Q: The target is a DUF1990 domain-containing protein from Symbiobacterium.

Target sequence: MLTDETTVFATGQVRSVQTLAVPGVRFVPDRHQVQEAGFAYFAFLDRLARPLLRVRFGERGTAAVRLCGITLLSFRPPEVREAPGMASIRFPIAAGVLVQRPMRGRGELRFEMHADRLVMAVEGYYAALAGAGGSDVRHWIYERTQAAIHRRVAARYLDLWLGRLIAARSIKS

Starting binder: MSEKEKKKIRKRIKKLKFVLKFLKGFLKFAEKQKKKEPNDEDLQDLYKVVKRLIKVIKKIIKKQEKKLK

Co-folded model of the target and the binder:
Amino acid sequence: MLTDETTVFATGQVRSVQTLAVPGVRFVPDRHQVQEAGFAYFAFLDRLARPLLRVRFGERGTAAVRLCGITLLSFRPPEVREAPGMASIRFPIAAGVLVQRPMRGRGELRFEMHADRLVMAVEGYYAALAGAGGSDVRHWIYERTQAAIHRRVAARYLDLWLGRLIAARSIKS
Amino acid sequence: MSEKEKKKIRKRIKKLKFVLKFLKGFLKFAEKQKKKEPNDEDLQDLYKVVKRLIKVIKKIIKKQEKKLK
């Protein structure tokens, strides 16, 4: 079952969480698996709308998502975390035309593997399109455009990630 | 060029023209919104970005249309 929770705060800060869980399907949270999932997501984006959308990787694991040569979002090197029952990778947001200028360097894109679910989250993201002034019209535009696109892309990617994990488990069984 | 390839190109042009119409609508919205929020630099940047995207997409459409001639 796929769920979506997206909140746009008055300041244009966004929290967007997509969760995929299938009854009876369990995972063993693993840092290597989430690291692969994080980088595979950017590879997926690079193929999604070629040649218009491209992802450029830097030397230290930075990434930049570009549309027609324009950097939409860029990310600092990712950070992996393990905890009891969970493994995650976070890509800190650095800059891009979709980020409010004063809030560059805040927020993250994150992938989580739990025992019972896969999570893709954007948290602390200050959306330039939504603006900082609490405009209902700009929030509506953001939700119907950028947020809608993100939800579709995230849902497709979570399905692909799950499929890879199930296939790997089936081979081992 | 096969009819299958031509049909694929026509579908691509149709999708690009739909996106172009949407982006032009956004420019009209952004022009109004810039008057309400004249000091929002991000809105100014987004406006410029969308204008640039429209230009690029128009060029791509022209190239695709030439393939059909």
């Amino acid at each position: 079952m796929l769920t979506d929770e997206t909140t746009v705060f008055a300041t244009g800060q966004v929290r967007s969480v997509q969760t995929l869980a299938v009854p009876g399907v369990r995972f063993v949270p693993d840092r290597h698996q989430v690291q692969e999932a994080g980088f595979a997501y950017f590879a997926f984006l690079d193929r999604l709308a070629r040649p218009l959308l491209r992802v450029r990787f830097g030397e230290r694991g930075t990434a930049a998502v570009r549309l027609c040569g324009i950097t939409l979002l860029s990310f600092r090197p990712p950070e992996v975390r393990e905890a009891p029952g969970m493994a995650s990778i976070r890509f800190p947001i650095a800059a891009g035309v979709l980020v409010q200028r004063p809030m560059r360097g805040r927020g993250e894109l994150r992938f989580e593997m739990h025992a019972d679910r896969l999570v893709m989250a954007v948290e602390g993201y200050y959306a330039a399109l939504a603006g900082a002034g609490g405009s209902d019209v700009r929030h509506w535009i953001y939700e119907r455009t950028q947020a809608a696109i993100h939800r579709r892309v995230a849902a497709r990617y979570l399905d692909l990630w799950l499929g890879r994990l199930i296939a790997a488990r089936s081979i081992k069984s | 060029m096969s009819e299958k390839e031509k049909k694929k190109i026509r579908k691509r042009i149709k999708k690009l023209k739909f996106v172009l119409k949407f982006l032009k609508g956004f420019l009209k919205f952004a022009e109004k919104q810039k008057k309400k929020e004249p000091n929002d630099e991000d809105l100014q940047d987004l406006y410029k970005v969308v204008k640039r995207l429209i230009k690029v997409i128009k060029k791509i459409i022209k190239k695709q249309e030439k393939k059909l001639k």

A: Every structure and effect on binding discussed here is a computed prediction, not a measurement.

Q: The first step is R52L+L53V. What happens?

A: On the binder's second helix, Arg52 rests against target Ile70, and Leu53 against target Leu67 and Cys68. The calculation favors the pair, which becomes the running best. Both new residues keep those partners, and binder Ile60 gains contact with target Leu52. Leucine probably suits the nonpolar Ile70 better, while the smaller valine may let the helix settle closer.

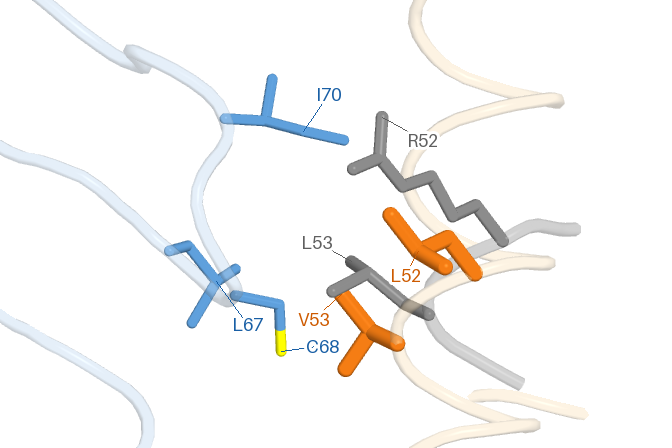
R52L+L53V beside target Leu67, Cys68 and Ile70, with old side chains gray, new ones orange and target residues blue. These views use one predicted model apiece and draw its polar contacts as dashes; the discussion ignores those that don't recur across predictions.

Q: What about D40P+V56A?

A: Asp40, in the binder's loop, forms a salt bridge with target Arg138, and Val56 touches target Cys68. This version is strongly disfavored by the calculation. Pro40 has no lasting contact, Ala56 only grazes the target, and binder Gln33 and Asp42 also lose contacts. Removing the charge and stiffening the loop may unsettle its surroundings.

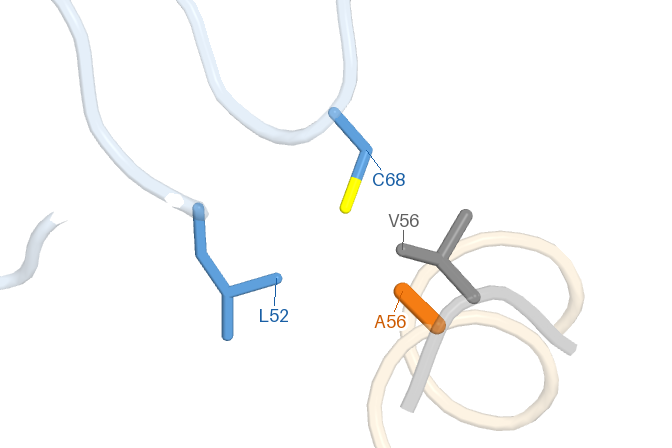
V56A beside target Leu52 and Cys68.

Q: And F22M+D40Y?

A: Phe22, on the binder's first helix, lies against target Thr145, while Asp40 pairs with target Arg138. A much weaker binder is expected. It cannot be placed reliably, so contacts offer no explanation, though losing Asp40 is again a suspect.

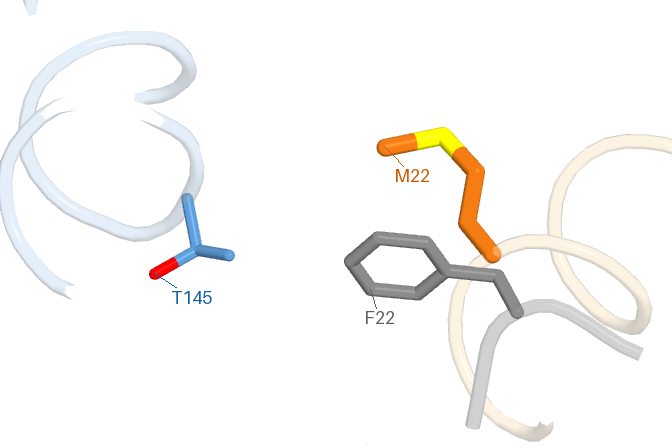
F22M beside target Thr145.

Q: How does F26P+D42N fare?

A: Binder Phe26 touches target Leu129 and Ile141. Binder Asp42 meets target Gln100 and Ala128, and holds Arg101 by a salt bridge and a backbone hydrogen bond. The calculation heavily disfavors the change. Asn42 keeps the hydrogen bond and Ala128 but loses the bridge, while binder Pro26 and Phe22 lose their contacts. Proline likely distorts the first helix, and the lost charge may add to the cost.

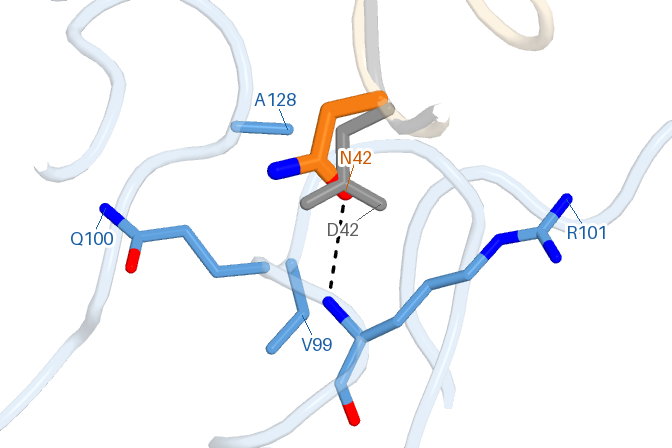
D42N beside target Val99, Gln100, Arg101 and Ala128.

Q: What does V49A+I60Y do?

A: On the binder's second helix, Val49 touches target Ile70 and Val97, and Ile60 touches target Leu52. The result is expected to be a stronger binder and becomes the running best. Ala49 keeps only Ile70, while Tyr60 covers target Pro51 and Leu52. Aromatic rings often stack well on proline, which may outweigh binder Phe26 losing target Ile141 and binder Asp42 losing its salt bridge. Neither substitution can be credited alone.

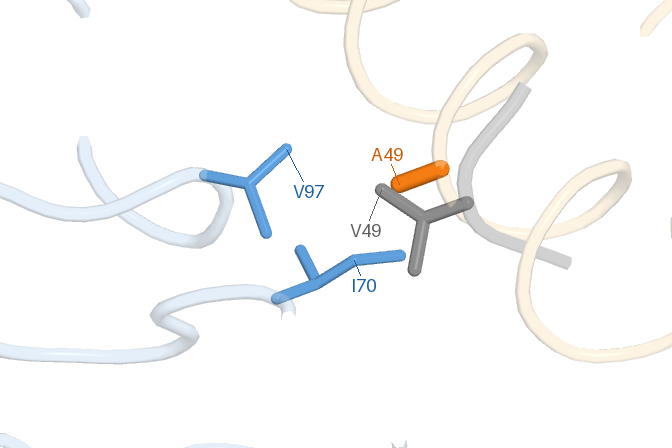
V49A beside target Ile70 and Val97.

Q: What comes of L46T+A49E?

A: Binder Leu46 nestles among target Val97, Ala128 and Leu129, and Ala49 faces target Ile70. The pair is sharply disfavored by the calculation. Thr46 retains only Leu129, and Glu49 lies against Ile70 and Val97. The likely trouble is less hydrophobic coverage combined with a charge on a nonpolar surface.

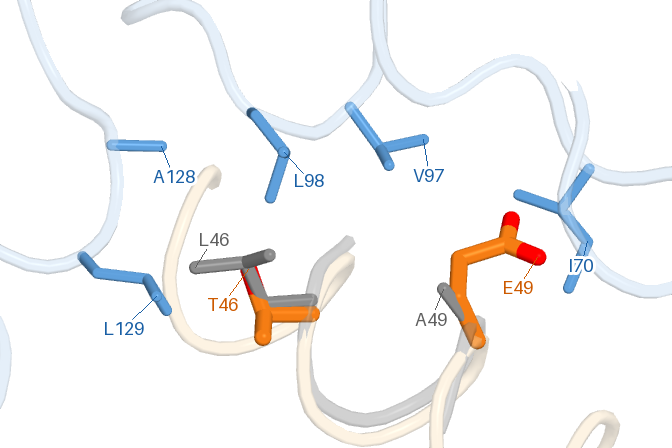
L46T+A49E beside target Ile70, Val97, Leu98, Ala128 and Leu129.

Q: And F26M+Q33E?

A: From the first helix, Phe26 contacts target Leu129 and Gln33 contacts target Arg138. Predicted binding is about the same, so the running best stays. Met26 reaches target Leu129 and Ile141, suggesting that a flexible hydrophobic chain can replace the ring. Glu33 touches Arg138 without forming a salt bridge.

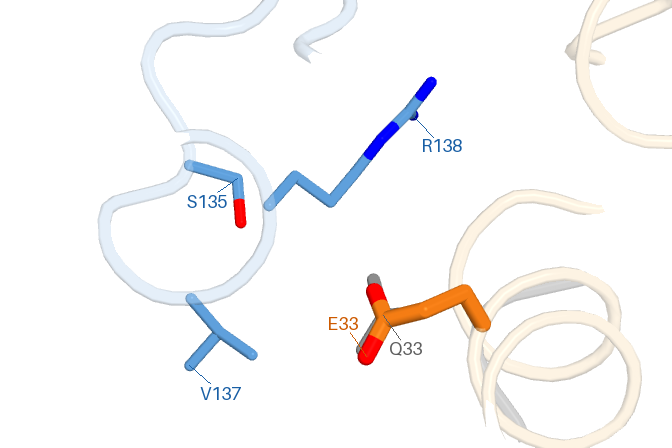
Q33E beside target Ser135, Val137 and Arg138.

Q: How about F22L+V56I?

A: Binder Phe22 meets target Thr145, and Val56 meets target Cys68. The calculation has no real preference, and neither substitution is kept. Leu22 loses regular contact, while Ile56 stays on Cys68. The Thr145 contact therefore seems dispensable.

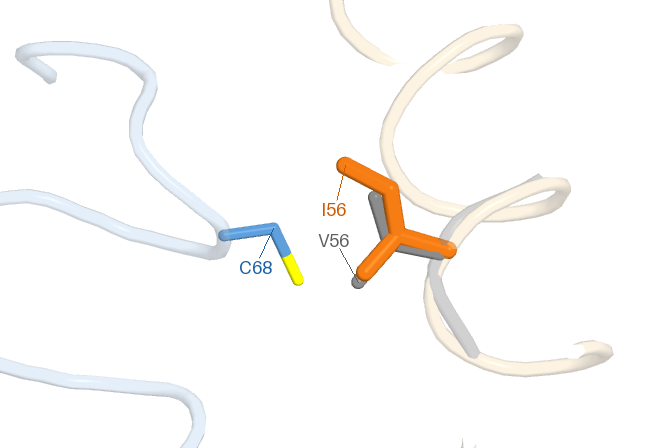
V56I beside target Cys68.

Q: What happens with Q33E+Q44E?

A: Binder Gln33 leans on target Arg138, while Gln44, on the second helix, has no consistent partner. Expected binding hardly moves, leaving the running best in place. Glu33 again touches Arg138 without a salt bridge, and Glu44 remains unengaged. Extra negative charge apparently adds little when unpaired.

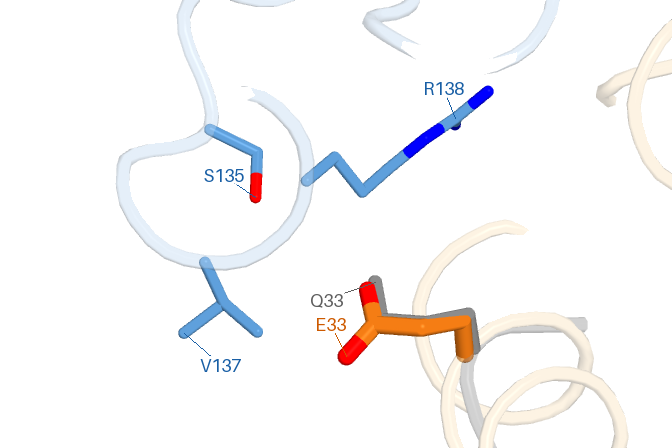
Q33E with target Ser135, Val137 and Arg138.

Q: And with L16R+F26W?

A: Leu16, on the first helix, just brushes target Leu52, and Phe26 sits on target Leu129. The calculation rates this about level with the running best, which stands. Arg16 makes fuller contact with that leucine, and Trp26 keeps Leu129. The larger ring finds no new partner, which may be why it offers no evident gain.

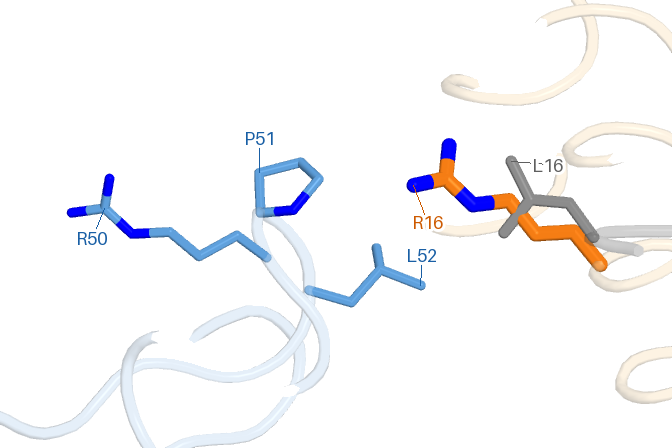
L16R beside target Arg50, Pro51 and Leu52.

Q: What does F29I+E41D do?

A: Binder Phe29 covers target Val137 and Ile141, and Glu41 forms a salt bridge with target Arg101. Similar binding is expected, so the pair is not carried forward. Asp41 preserves the bridge, and Ile29 keeps only Ile141. Binder Gln33 picks up Val137 and binder Phe26 picks up Ile141, possibly compensating.

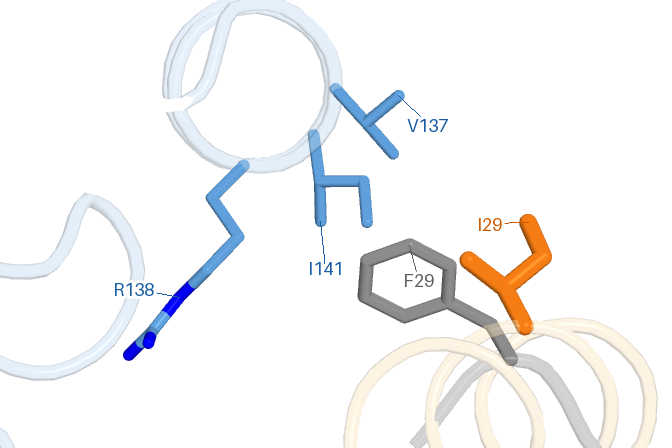
F29I beside target Val137, Arg138 and Ile141.

Q: How does L43V+I57N turn out?

A: On the second helix, Leu43 rests on target Arg138, and Ile57 skims target Leu52 and Cys68. This is expected to be a far weaker binder. Val43 scarcely reaches Arg138, Asn57 only brushes target Leu52, and binder Leu46 loses target Val97. Both new residues are poorer helix formers and asparagine is polar, so the binder's own packing may suffer too.

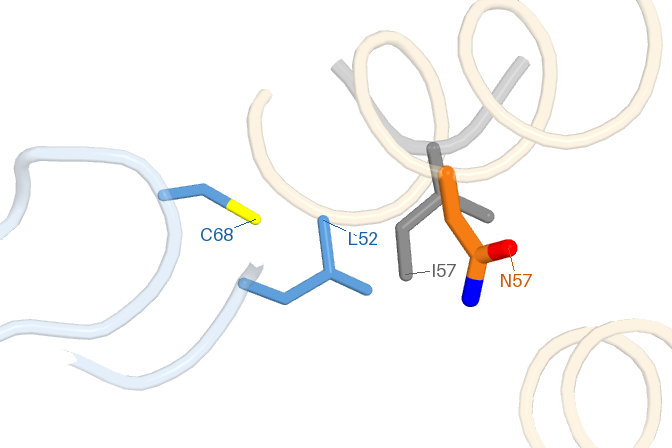
I57N beside target Leu52 and Cys68.

Q: What about V53L+Y60H?

A: Binder Val53 contacts target Leu67 and Cys68, and Tyr60 contacts target Pro51 and Leu52. The calculation disfavors this step. Leu53 adds target Ile70, but His60 has only a glancing contact with Pro51. Losing the tyrosine's broad surface is a plausible cause, though leucine may also fit less well at 53.

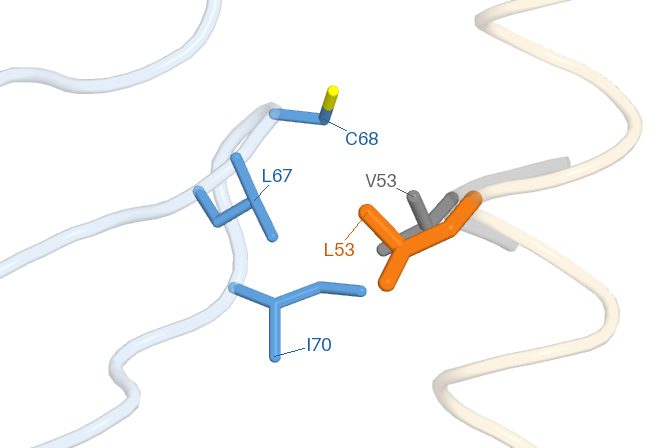
V53L beside target Leu67, Cys68 and Ile70.

Q: And L16S+E41Q?

A: Binder Leu16 lightly touches target Leu52, and Glu41 pairs with target Arg101. Predicted binding is essentially unchanged, as is the running best. Ser16 remains marginal, and Gln41 lets go of Arg101. That bridge may be spare because binder Asp45 also pairs with this arginine.

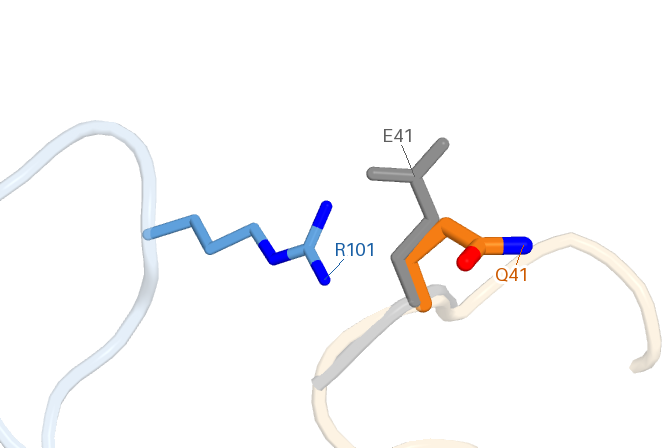
E41Q beside target Arg101.

Q: What follows from F22S+A49W?

A: Binder Phe22 lies on target Thr145, and Ala49 on target Ile70. A weaker binder is expected. Ser22 loses its contact, while Trp49 spreads over target Leu67, Ile70, Leu72, Val97 and Leu98. Those added contacts do not explain the outcome. Tryptophan may crowd the interface, or serine may destabilize the first helix.

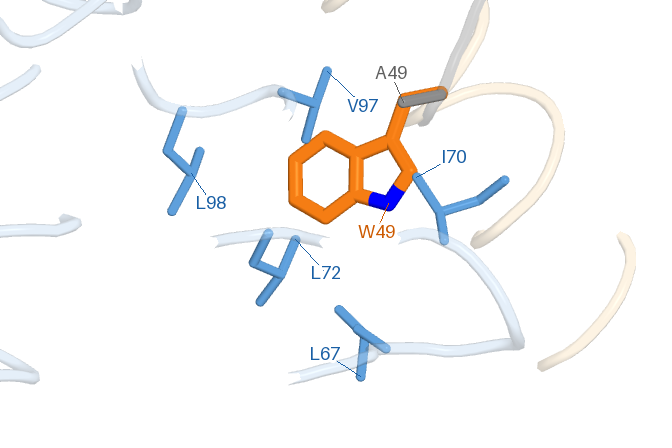
A49W beside target Leu67, Ile70, Leu72, Val97 and Leu98.

Q: Which design is best overall?

A: The one carrying V49A+R52L+L53V+I60Y, which has a confidently modelled interface and is expected to be a stronger binder than the start.

Final binder: MSEKEKKKIRKRIKKLKFVLKFLKGFLKFAEKQKKKEPNDEDLQDLYKAVKLVIKVIKKYIKKQEKKLK

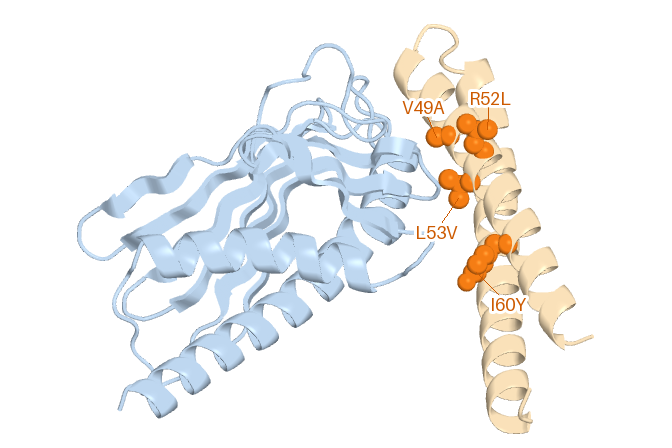
The final complex, with the target pale blue, the binder pale orange and the substituted side chains as orange spheres.

Q: What does this target want from a binder?

A: The predictions favor an acidic cluster flanked by hydrophobic side chains. Binder Glu37 and Asp40 pair with target Arg138, while binder Asp42, Asp45 and the more expendable Glu41 engage target Arg101.

Along the second helix, they favor leucine at 43 against target Arg138 and at 46 against target Val97, Ala128 and Leu129. Binder Ala49, Leu52, Val53 and Val56 give nonpolar cover to target Leu67, Cys68 and Ile70, and Tyr60 extends to target Pro51 and Leu52. On the first helix, positions 26 and 29 accept other hydrophobic side chains near target Leu129 and Ile141.

Because substitutions come in pairs, individual blame is uncertain. Still, the predictions argue against replacing Asp40 or Tyr60, putting proline in the first helix, making 46 or 57 polar, and placing charge or great bulk at 49.